Side-chain substitutions in a minibinder against a DUF4242 protein

The target is a DUF4242 domain-containing protein from Rhodoluna lacicola, or possibly one domain of it. Its binding site spans helices, strands and loops, with nonpolar patches lying between a basic region and an acidic one.

Target sequence: MSLYVAEIDTTADSDIDSVLSKTAQAAAVNGGEFIESQVTANRNRIFAVLEHTDINALRNDLTAAGLKVDELASVRLIGAELEDIKKLKPAGQYLVEWDFPEGLTMDKYLARKAEKSPLYNDIEDVKFLRTYVREDMVKCLCFYDGESEDAVVAARQVVDTPISRLHKLEG

Starting binder, a helical design of 78 residues: NDDDEWYELYARQYGPDYAEYWRSFQEAYRQALASNRDGLSDSQIYYQVVRQNWPKYRRIYERMEERLRRGRRGFFQQ

All structures and outcomes here are computed, and none has been tested in the laboratory. Each mutant is made from the running best, initially the starting binder, and compared with it. Substitutions are always in the binder and are carried forward only where stated.

1. Glutamine in place of Trp54, lysine in place of Arg58 and aspartate in place of Arg72 are together computed to be unfavorable. In the third helix, Trp54 rests on target Asp150 and Val153 and Arg58 pairs with Asp150, while Arg72, in the tail, has no stable partner. The mutant cannot be placed reliably, perhaps because it disturbs both contacts with Asp150.

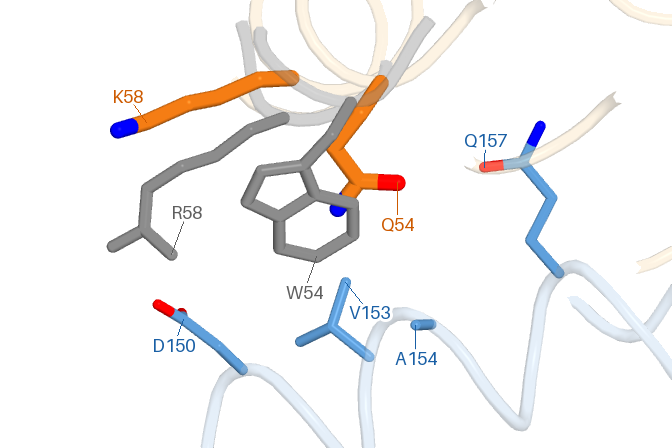
Gln54 and Lys58 (orange) replace tryptophan and arginine (gray) near target Asp150, Val153, Ala154 and Gln157 (blue). Here and below, any dashes link polar atoms that lie close in one sampled model; the discussion ignores those that don't recur across predictions.

2. Alanine in place of Ser43 is predicted to be helpful and gives a new running best. This residue, early in the third helix, gives up a hydrogen bond to the backbone of target Leu119 but still lies against Leu119 and Asp122. The binder shifts, trading its Asp2 salt bridge to target Lys108 for one from Asp3 to target Arg112. Alanine's preference for helices may contribute, as may the new seating.

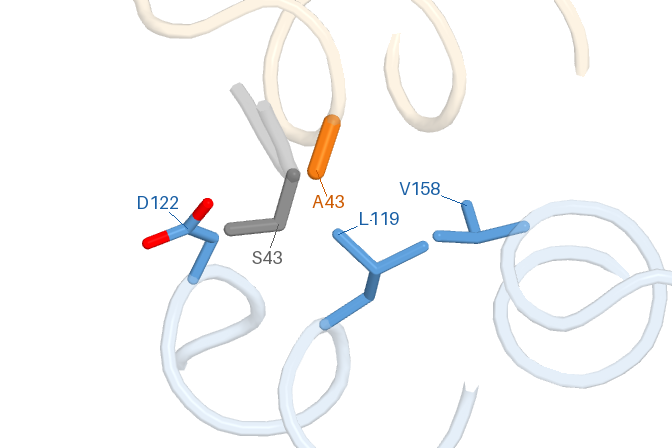
Alanine in place of Ser43, with target Leu119, Asp122 and Val158.

3. Tyrosine in place of Phe76 underperforms in silico. In the tail, phenylalanine lies against target Val153 and Leu166, whereas tyrosine finds no lasting contact. Salt bridges to target Glu147 and Glu149 also disappear. The added hydroxyl may suit this nonpolar patch poorly.

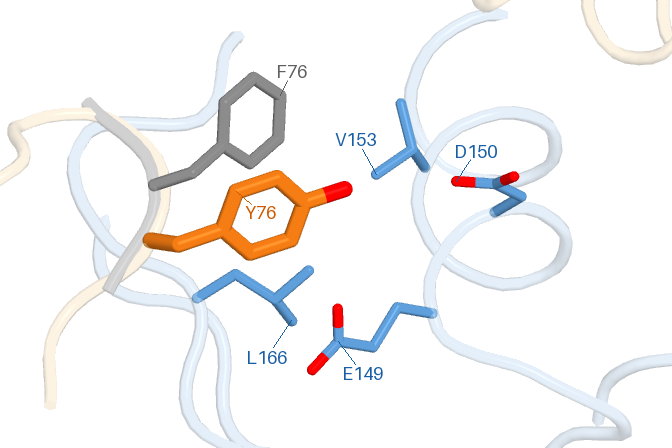
Tyrosine in place of Phe76, with target Glu149, Asp150, Val153 and Leu166.

4. Histidine in place of Tyr18, with isoleucine in place of Tyr47, is expected to reduce affinity greatly. Position 18, in the second helix, only grazes the target in either form. Tyr47, in the third, hydrogen-bonds to target Asp125 and covers Ile123, Ala154 and Val158; the shorter, nonpolar isoleucine reaches only Ile123. The binder moves, and its Arg51 loses contacts too. Position 47 is the likelier cause, although it is not tested alone.

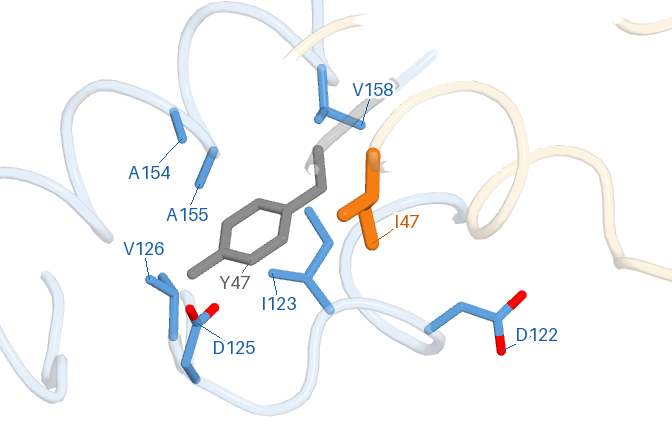
Isoleucine in place of Tyr47, with target Asp122, Ile123, Asp125, Ala154 and Val158.

5. With leucine in place of Val50, the predicted effect is strongly negative. Both side chains meet target Ala154 and Gln157 from the third helix, but neighboring binder Arg51 loses touch with target Ala151. The contacts hardly explain so large a penalty; leucine may be too bulky for a close fit between helices.

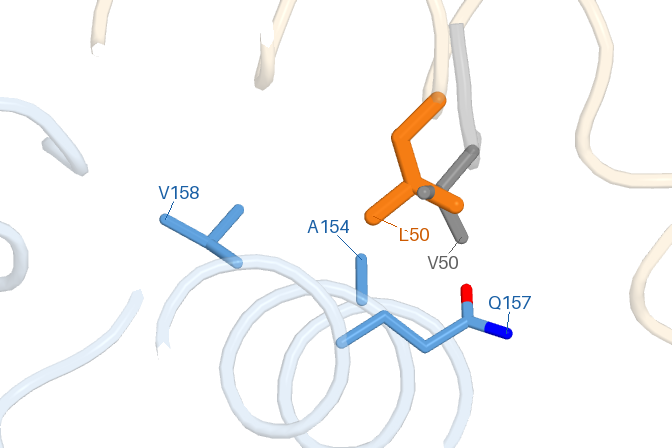
Leucine in place of Val50, with target Ala154, Gln157 and Val158.

6. Aspartate in place of Trp6 is predicted to be very harmful. From the first helix, tryptophan packs against target Leu104, Lys108 and Arg112, and without it no dependable complex is modelled. The long side chains of lysine and arginine offer nonpolar surface, and covering it appears to matter more than matching their charge.

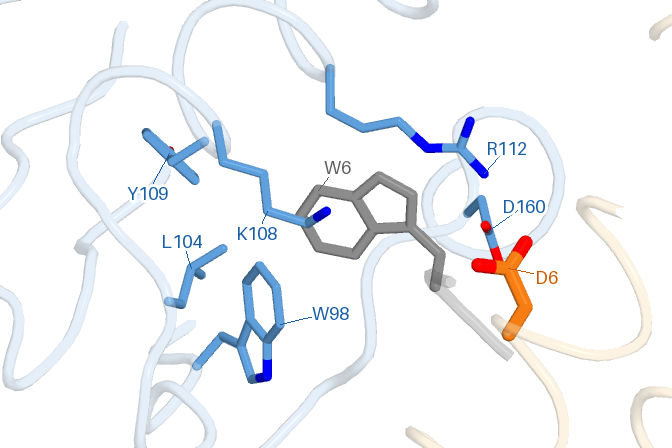
Aspartate in place of Trp6, with the mutant superposed on the earlier pose, near target Trp98, Leu104, Lys108 and Arg112.

7. Phenylalanine in place of Trp54 and aspartate in place of Gly74 are computed to be highly unfavorable as a pair. The smaller ring fails to keep tryptophan's hold on target Asp150 and Val153, and the binder shifts. Position 74 makes no consistent contact before or after, though replacing glycine could constrain the tail. The blame cannot be divided with certainty.

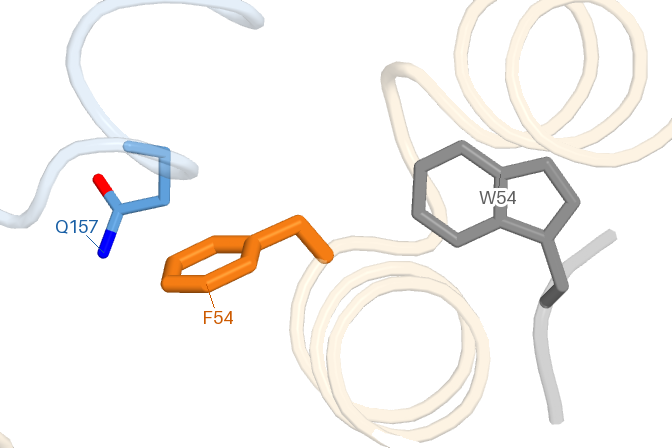
Phenylalanine in place of Trp54, with the old binder superposed on the new pose, near target Gln157.

8. The mutant with arginine in place of Trp6, tryptophan in place of Tyr14 and glutamate in place of Arg73 underperforms by a wide margin in silico. No reliable binding arrangement emerges. In the first helix, Tyr14 had lain on target Pro162, and Trp6 on a basic patch that could repel arginine; Arg73 had no regular partner. Losing Trp6 could suffice, as mutant 6 suggests.

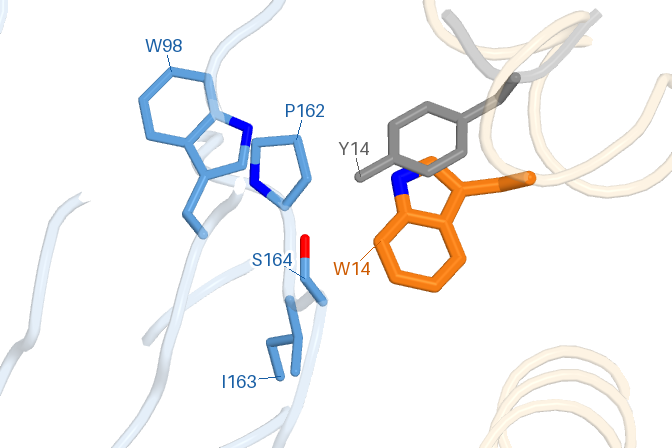
Tryptophan in place of Tyr14, with target Trp98, Pro162, Ile163 and Ser164.

9. Glutamate in place of Asp3, methionine in place of Leu9 and isoleucine in place of Tyr18 are expected to reduce affinity. Binder Glu3 keeps the salt bridge to target Arg112 and adds one to Lys116, but now has acidic Asp160 nearby as well as Glu115. Binder Met9 adds target Leu104 to its Pro101 contact, Ile18 loses a marginal touch, and the pose changes. Repulsion may offset the gains, but no single cause is established.

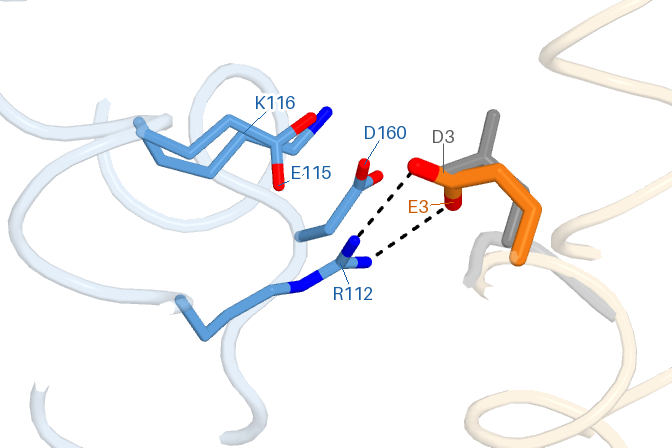
Glutamate in place of Asp3, with target Arg112, Glu115, Lys116 and Asp160.

10. Arginine in place of Tyr46, together with phenylalanine in place of Tyr57, outperforms the running best in silico and succeeds it. Both sit in the third helix. Tyr46 lies against target Gln157 and Val158, which arginine merely brushes, and neither ring at position 57 engages the target steadily. These contacts leave the gain unexplained.

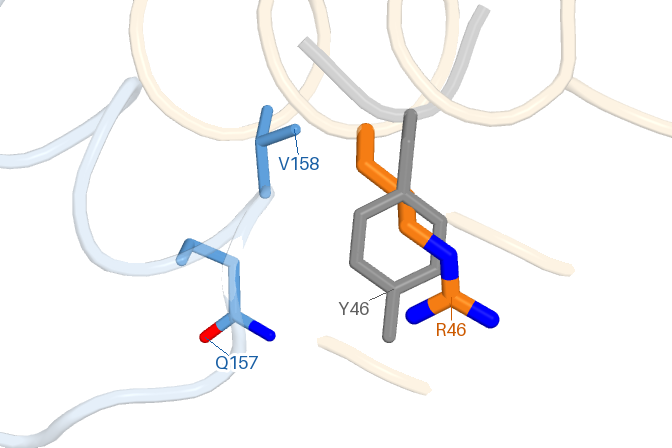
Arginine in place of Tyr46, with target Gln157 and Val158.

11. For arginine in place of Glu8, glutamate in place of Gln13 and tyrosine in place of Trp22, the predicted effect is positive, and this mutant becomes the running best. Glu13, in the first helix, stays on target Pro101 and adds a hydrogen bond to the backbone of Glu102; a carboxylate is a good acceptor for a backbone amide. Positions 8 and 22 have no stable target contacts in either form. Binder Arg72 also moves clear of target Arg165, possibly easing repulsion. The credit belongs to the set.

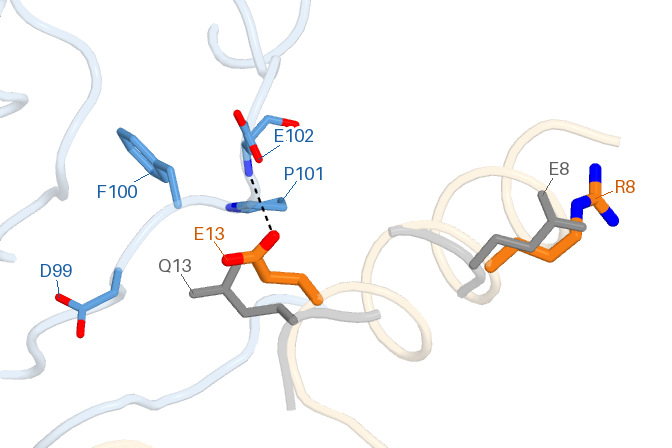
Glutamate in place of Gln13 and arginine in place of Glu8, with target Asp99, Phe100, Pro101 and Glu102.

12. Phenylalanine in place of Tyr21, with tyrosine in place of Phe76, is predicted to be harmful. The second-helix ring at position 21 still touches target Gln157 but lacks the hydroxyl that hydrogen-bonded to it. Position 76 leaves target Glu149 and Leu166 and only skims Asp70. Either loss could contribute.

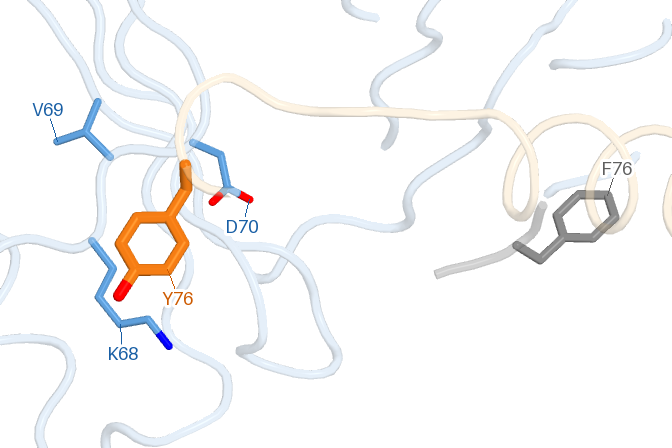
Tyrosine in place of Phe76, with the old binder superposed on the new pose, near target Lys68, Val69 and Asp70.

13. Methionine in place of Leu9, with tyrosine in place of Phe76, is predicted to be harmless, though no improvement, so the running best stands. Methionine preserves the first helix's nonpolar contact with target Pro101. Tyr76 again loses its grip, while binder Tyr47 gains contact with target Val158. The tail contact may therefore be of modest value, or its loss may be compensated here.

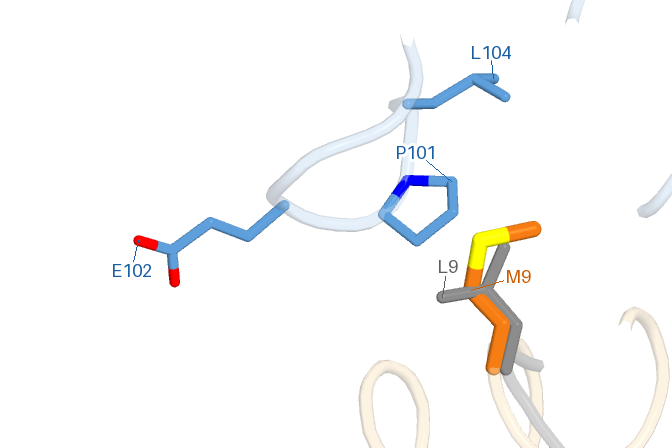
Methionine in place of Leu9, with target Pro101, Glu102 and Leu104.

14. Leucine in place of Val50 and glutamine in place of Glu65 are expected to reduce affinity sharply. Gln65, late in the third helix, turns a glancing contact into a hydrogen bond with the backbone of target Ile163. Leu50, however, loses target Val153, and the shifted binder forfeits hydrogen bonds to the backbone of target Asp99 and Glu102. Mutant 5 points to leucine as the probable cause.

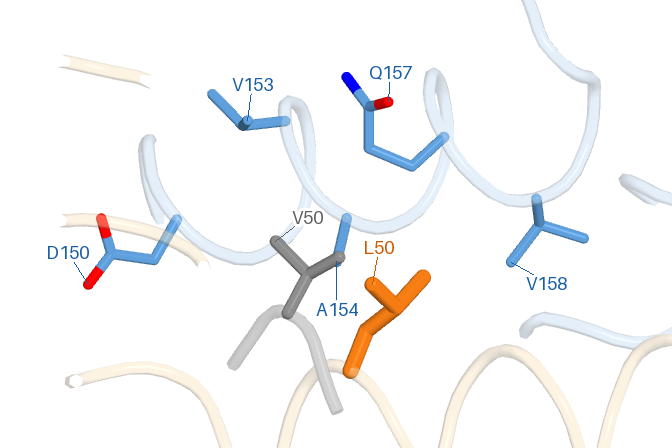
Leucine in place of Val50, with target Asp150, Val153, Ala154, Gln157 and Val158.

15. Glutamine in place of Glu13, phenylalanine in place of Tyr21 and tyrosine in place of Phe76 are computed to be unfavorable. Hydrogen bonds to target Glu102 and Gln157 vanish, the tail's ring disengages, and binder Arg72 again approaches target Arg165. Mutant 12 underperforms in silico with the latter two substitutions alone, so the value of Glu13 remains uncertain.

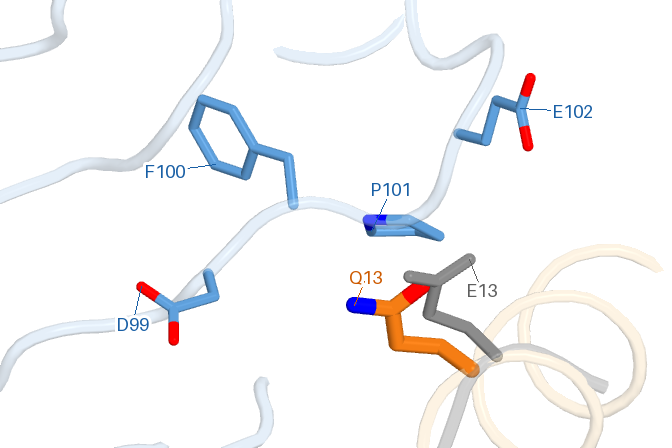
Glutamine in place of Glu13, with target Asp99, Phe100, Pro101 and Glu102.

16. Glutamate in place of Arg51 has a negative predicted effect. From the third helix, arginine forms salt bridges with target Asp125, Glu147 and Asp150. Glutamate gains a hydrogen bond to the backbone of target Ala151 but sets a negative charge beside Asp150, and binder Tyr47 lets go of Asp125. Charge reversal in this acidic cluster is the natural explanation.

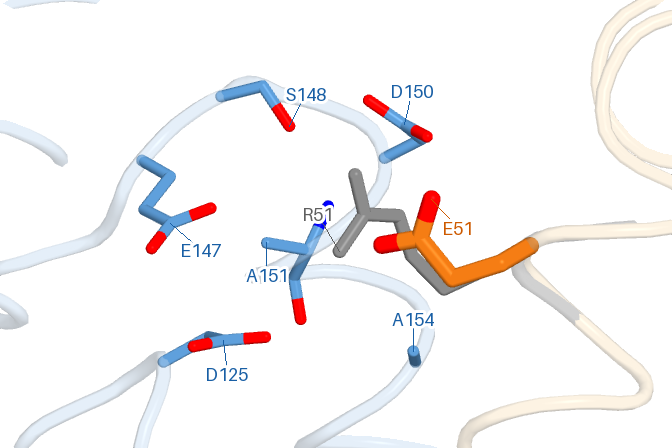
Glutamate in place of Arg51, with target Asp125, Glu147, Asp150, Ala151 and Ala154.

The best design overall is mutant 11, which carries Arg8, Glu13, Tyr22, Ala43, Arg46 and Phe57. It far outperforms the starting binder in silico, and its interface is predicted with confidence.

Final sequence: NDDDEWYRLYAREYGPDYAEYYRSFQEAYRQALASNRDGLSDAQIRYQVVRQNWPKFRRIYERMEERLRRGRRGFFQQ

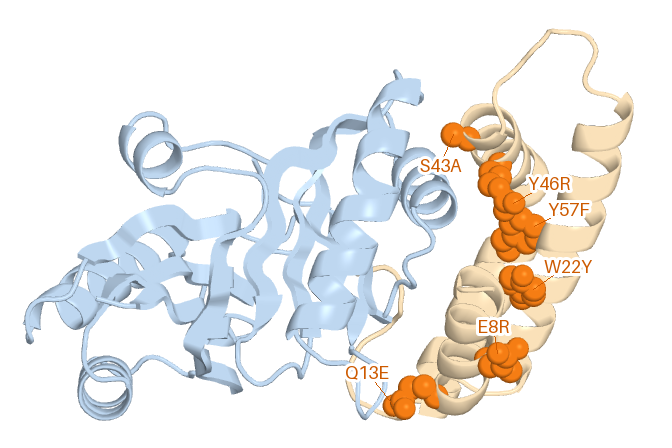
The final complex, with the target pale blue, the binder pale orange and side chains that differ from the start as orange spheres.

Against this target, the predictions favor an interface carried by the binder's first and third helices. Single substitutions support tryptophan at position 6 over target Leu104, Lys108 and Arg112, compact valine at 50 against target Ala154, a positive charge at 51 facing the acidic cluster, and alanine at 43. Combined substitutions suggest, less firmly, tryptophan at 54 on target Val153, hydrogen-bonding tyrosines at 21 and 47 for target Gln157 and Asp125, and glutamate at 13 beside the backbone of target Glu102. Phenylalanine at 76 is a milder preference. The predictions argue against charged residues at 6, leucine at 50, an acid at 51 and smaller side chains at 47 or 54.